Design review of a minibinder against A-type ATP synthase subunit F

The binder covered a largely hydrophobic surface of A-type ATP synthase subunit F, formed by helices and adjoining strands and interspersed with charged side chains. All structures here were generated by computation, and every effect on binding was predicted from them, not measured.

Target sequence: MEFGVIGDEQFVMGFKLLGIKKSKQIANNQEFEDYLIDMFKDKDVGIIIIQPEYYKNLSSKTKLKVDTSLKPTVIVLGEKLSDILRDKIKHVIGVDLWGN

Starting binder, 93 residues: MLSREERRELGRKIFRALRRKFLKSEDERARKIFDEAFEKVEERVDDSFFERLAEAVENPGGPSAQLLQEFLQLLREEMDPEDFALFLKVLSQ

In the starting model, binder helices 1 and 3 lay against the target from R86 to L97. Helix 4 covered target G14, L18 and the helical stretch from L81 to R86, while helix 5 reached the target's strand residues F3, I47 and I75. Each mutant was made from the baseline, the best design up to that point, and compared with it.

1. It seemed that A65->Y left predicted affinity for the target much lower. Binder A65, on helix 4, had only grazed target R86, and the tyrosine mutant could not be placed on the target with confidence. A bulky ring may have been hard to accommodate at this polar site. The change was dropped.

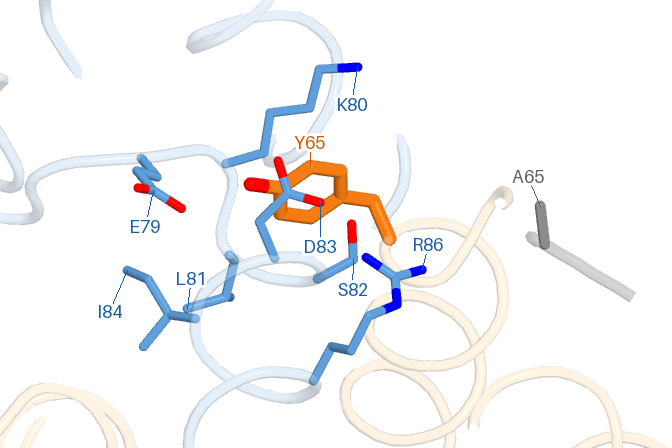
A65->Y laid onto the earlier pose, with the old side chain in gray, the new one in orange and target residues, including K80, S82, D83 and R86, in blue. Dashes in these pictures mark polar contacts in a single prediction; a bond that most other predictions lack is treated as absent in the text.

2. Relative to the baseline, I14->L made the modelled interaction much weaker. Binder I14, on helix 1, had rested against target I89 and I93, and no reliable complex emerged with leucine. Since the two side chains are alike in size and hydrophobicity, the fit probably depended on where they branch. I14 was retained.

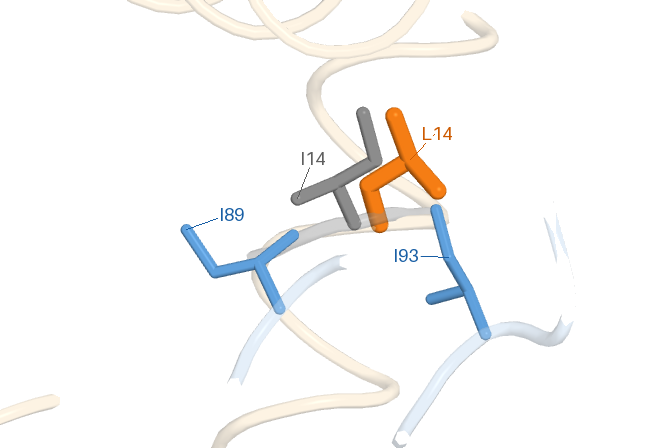
I14->L laid onto the earlier pose, beside target I89 and I93.

3. K89->Y, when placed in the baseline, was predicted to be unfavorable to binding. Binder K89, on helix 5, had lain against target I75, presumably through the hydrocarbon part of its side chain. The mutant's position on the target was uncertain, so a poor fit of the rigid ring was only a possible explanation. Lysine stayed.

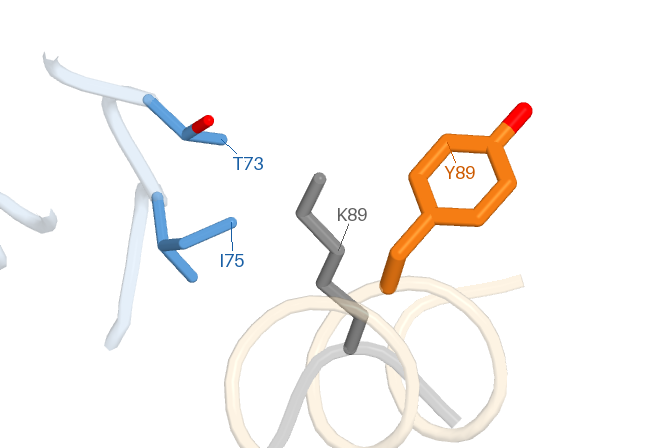
K89->Y with target T73 and I75.

4. With Q69->I, the binder was expected to hold the target more loosely. Binder Q69, on helix 4, had made a hydrogen bond to the backbone of target G14, and the mutant gave no dependable pose. Isoleucine cannot make that side-chain bond, and its branch close to the backbone may have prevented it from packing well enough to compensate. The change was not kept.

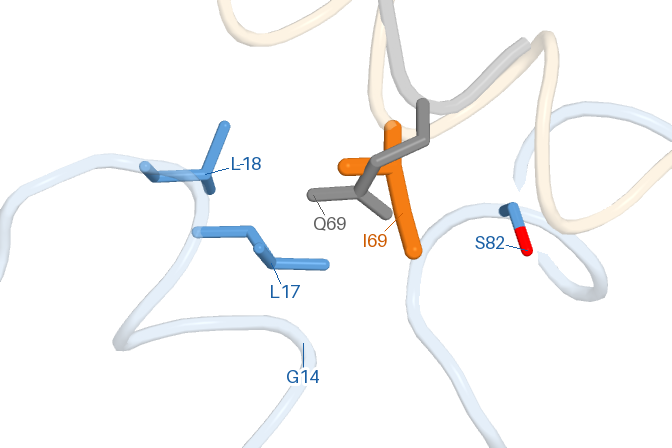
Q69->I laid onto the earlier pose, near target G14, L17, L18 and S82.

5. With V57->A in place, computed binding was weaker than for the baseline. Binder V57, on helix 3, had touched target I89 and L97, whereas the alanine mutant had no well-defined placement. Trimming the side chain probably removed useful hydrophobic contact. The baseline kept valine.

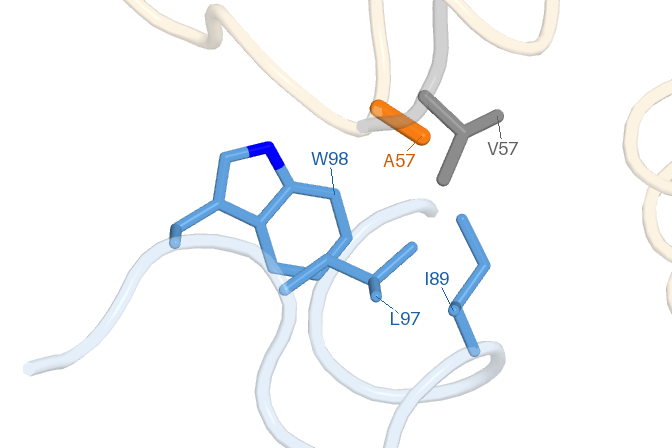
V57->A with target I89, L97 and W98.

6. Predicted binding after V57->I was about unchanged. Isoleucine still met target I89 and touched target W98 in place of L97. Elsewhere, target R86 lost both its hydrogen bond to the backbone of binder A56 and its packing against binder P60. The site appeared to tolerate an extra carbon without net benefit, and the starting design remained the baseline.

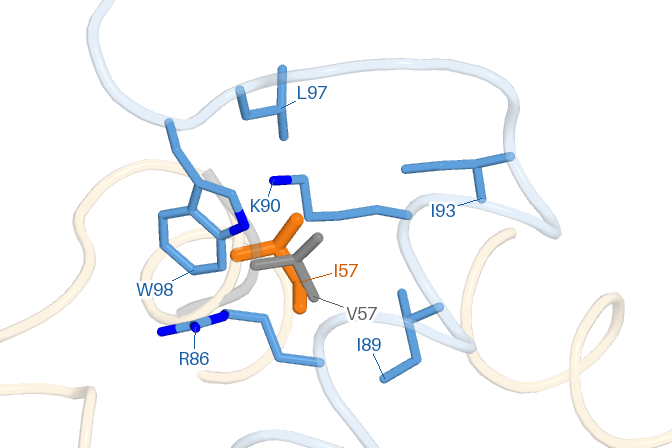
V57->I among target residues including R86, I89, L97 and W98.

7. It seemed that A65->E left predicted affinity much higher. Where alanine had scarcely reached the target, glutamate formed salt bridges with target K80 and R86 and a hydrogen bond to target S82. These plausibly outweighed repulsion from nearby target D83. Binder L18 also gained packing on target K88 and V92, as did binder F22 on target K88, while binder I14 and V57 lost contact with target I89 and binder A56 lost its backbone bond to target R86. This mutant became the baseline.

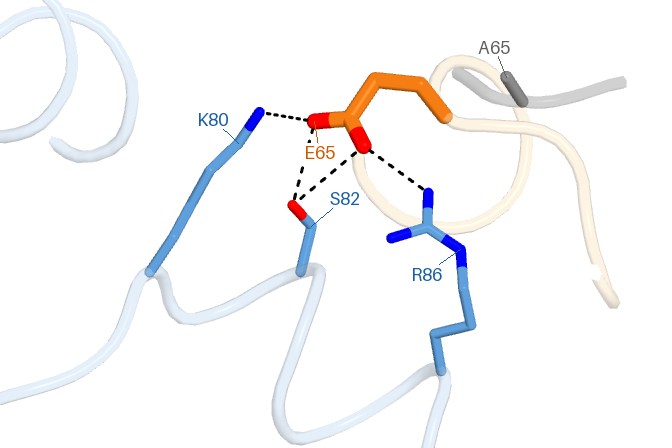
A65->E with target K80, S82 and R86.

8. Relative to the new baseline, E65->W made the computed interaction much weaker. Tryptophan removed the carboxylate that had engaged target K80, S82 and R86, and no trustworthy pose was found. Together with the tyrosine mutant, this suggested that the site suited a negative charge and accommodated large rings poorly. E65 was kept.

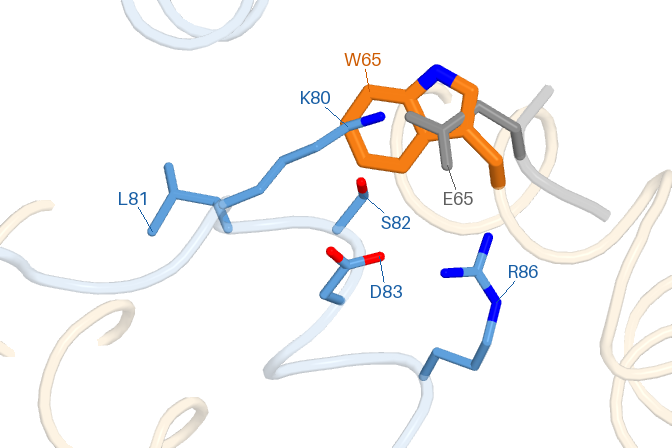
E65->W laid onto the earlier pose, near target K80, L81, S82, D83 and R86.

9. K21->Y, when placed in the baseline, was predicted to favor binding. Binder K21, on helix 1, had been hydrogen bonded to target H91. Tyrosine instead bonded to target K88 and packed against target K88 and V92, so a ring carrying a hydroxyl seemed to suit this partly polar patch. New contacts joined binder A17 to target V92, binder R20 to target D96 by a salt bridge, and binder S64 to target R86 by a hydrogen bond. Binder L18 and L53 came away from target I89, and binder F22 from target K88. The change was carried forward with E65.

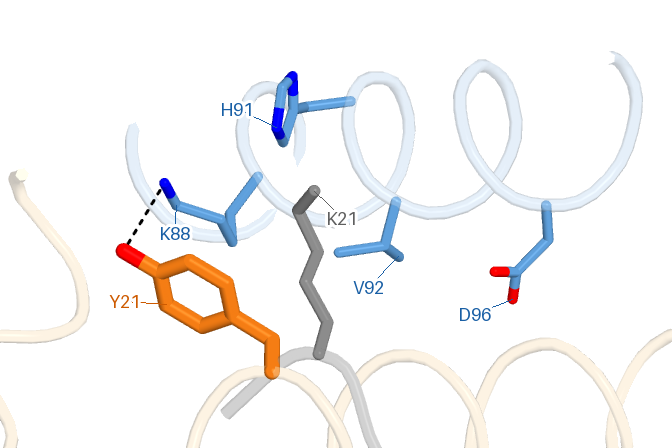
K21->Y with target K88, H91, V92 and D96.

10. With A56->Q, the binder was modelled as holding the target more loosely. Binder A56, on helix 3, had only brushed target R86, and glutamine found no consistent partner. Target R86 exchanged its hydrogen bond with binder S64 for bonds to the backbone of binder G61 and P63, and binder L18 regained target I89. Meanwhile, binder Q69 lost its bond to target G14, and binder Q73 its packing on target L18. The cost may therefore have arisen indirectly, along helix 4. Alanine stayed.

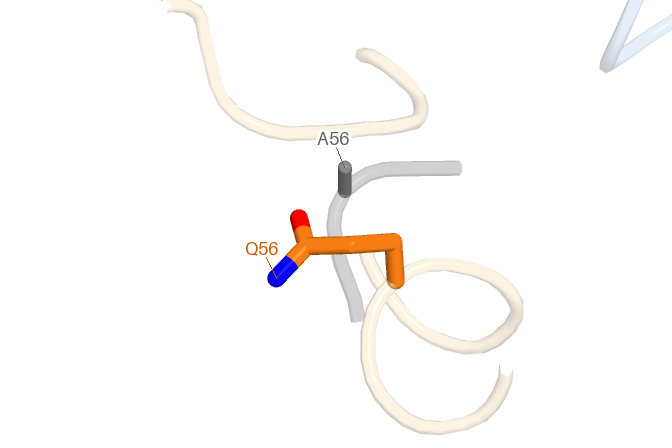
A56->Q, with no target residue near enough to be drawn.

11. With A85->N in place, predicted binding was much weaker than for the baseline. Binder A85, on helix 5, had sat against target F3 and I47, and the mutant could not be positioned reliably. A larger, polar amide was probably a poor match for this close hydrophobic contact with the strands. The change was discarded.

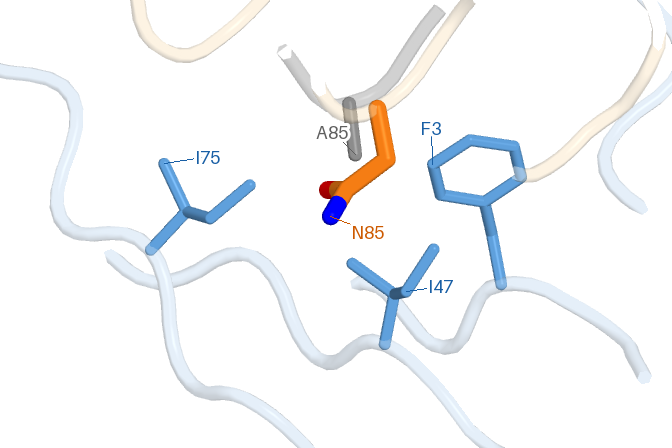
A85->N laid onto the earlier pose, against target F3, I47 and I75.

12. Computed binding after Q69->L was improved. Glutamine had touched target G14 and L17 and bonded to the backbone of that glycine. Leucine gave up the bond but kept both packing partners and added target L18 and L81. Binder L18 also gained contact with target L85 and I89, and binder E65 packed against target S82, while binder V57 lost target I93. Leucine apparently filled a hydrophobic hollow. Its shape may explain the contrast with isoleucine, although that change was tested on an earlier baseline. L69 was carried forward with Y21 and E65.

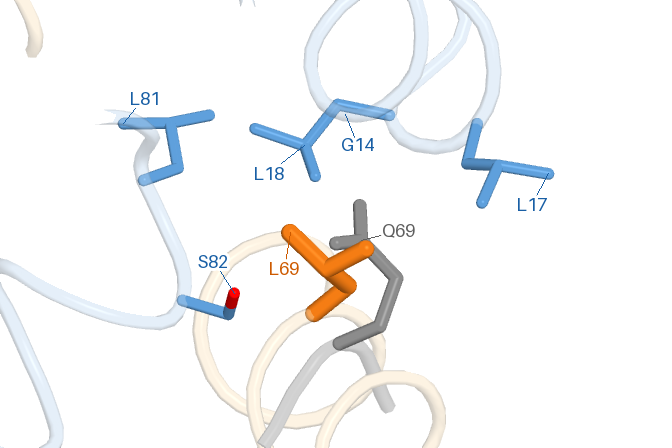
Q69->L with target G14, L17, L18, L81 and S82.

13. It seemed that V57->A, repeated on this baseline, left predicted affinity lower. Valine had packed against target I89, whereas alanine touched target I93. Binder I14 lost target I89, and binder L18 lost target L85 and I89. Target R86 gained a backbone hydrogen bond from binder P63 and a salt bridge with binder E65, and binder S92 reached target I84, but these apparently did not make up for the lost hydrophobic packing. V57 again stayed.

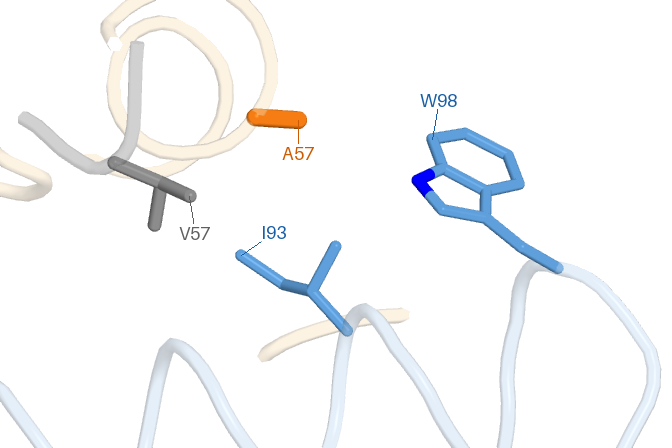
V57->A with target I93 and W98, the old binder laid onto the new pose.

14. Relative to the baseline, Q66->K made the modelled interaction neither clearly stronger nor weaker. Neither side chain at this helix 4 position kept a contact with the target, which probably explained why the added charge mattered little. The baseline was unchanged.

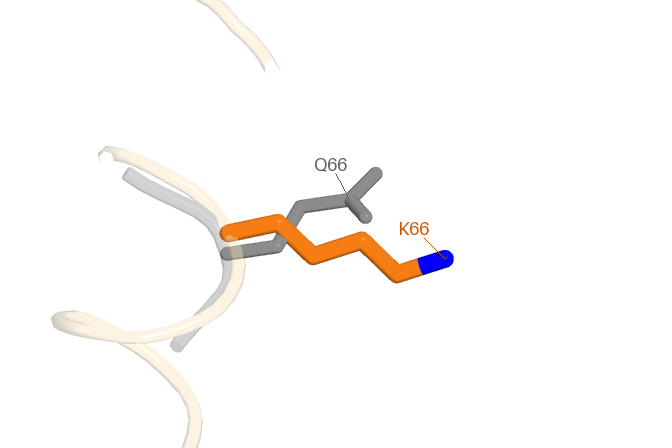
Q66->K, with no target residue within drawing distance.

15. L67->I, when placed in the baseline, appeared inconsequential for predicted binding. Neither leucine nor isoleucine at this helix 4 position consistently touched the target, so the interface was presumably indifferent to the branching. The change was not adopted.

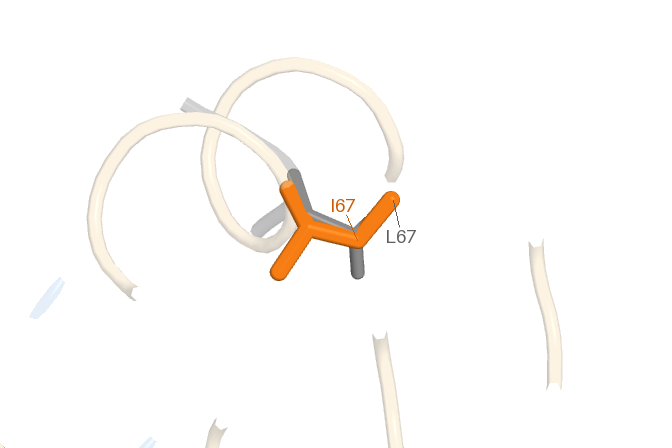
L67->I, with no target residue close enough to show.

16. With A17->K, the binder was expected to hold the target about as tightly as the baseline did. Alanine, on helix 1, had touched target V92, and lysine reached target I93 as well. Binder V57 gained contact with target W98, but the salt bridge between binder R20 and target D96 disappeared. The gains and the loss may have cancelled, and A17 was retained.

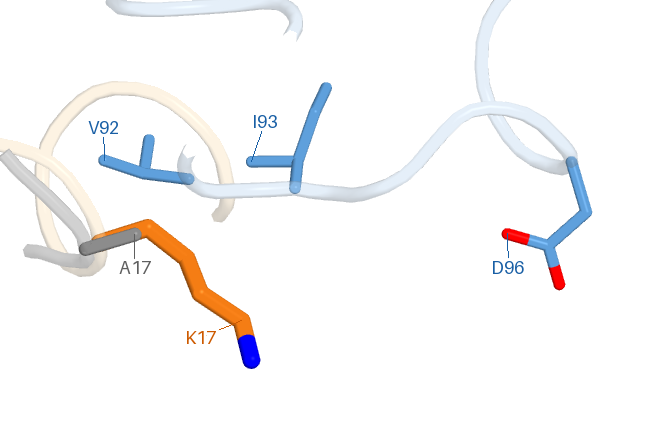
A17->K with target V92, I93 and D96.

The best design was mutant 12, which combined A65->E, K21->Y and Q69->L. It was predicted to bind much better than the starting design, and its interface was modelled with confidence.

Final binder: MLSREERRELGRKIFRALRRYFLKSEDERARKIFDEAFEKVEERVDDSFFERLAEAVENPGGPSEQLLLEFLQLLREEMDPEDFALFLKVLSQ

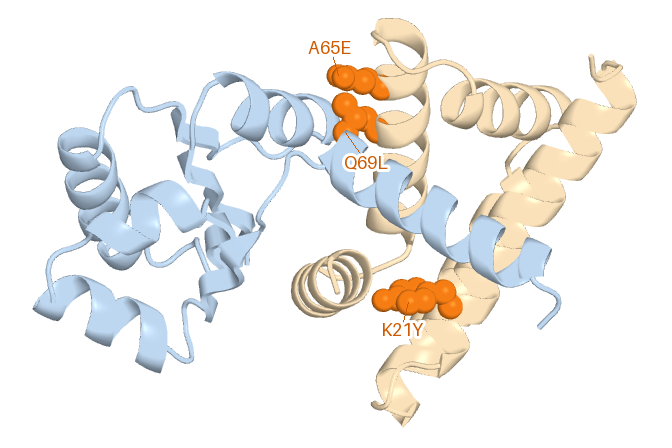
The whole final complex, with the target in pale blue, the binder in pale orange and the changed binder side chains Y21, E65 and L69 as orange spheres.

Overall, the predictions favored a closely fitted hydrophobic face with polar partners for the target's charges. Binder I14, L18 and V57 covered target I89, and binder L68, F71, L72 and L91 gathered around target L85. Binder P81, F84 and A85 met target F3. Of these binder positions, only 14, 57 and 85 were varied, and they favored isoleucine at 14, valine or isoleucine at 57 and alanine at 85.

The largest predicted gain came from glutamate at binder position 65, which in the final model paired with target K80 and lay against target S82. The predictions also favored tyrosine at binder position 21, against target K88 and V92, and leucine at 69, among target G14, L17, L18 and L81. On the binder, they disfavored large rings at 65, leucine at 14, asparagine at 85, alanine at 57, isoleucine at 69, glutamine at 56 and tyrosine at 89. The changes tried at 17, 66 and 67 made little predicted difference.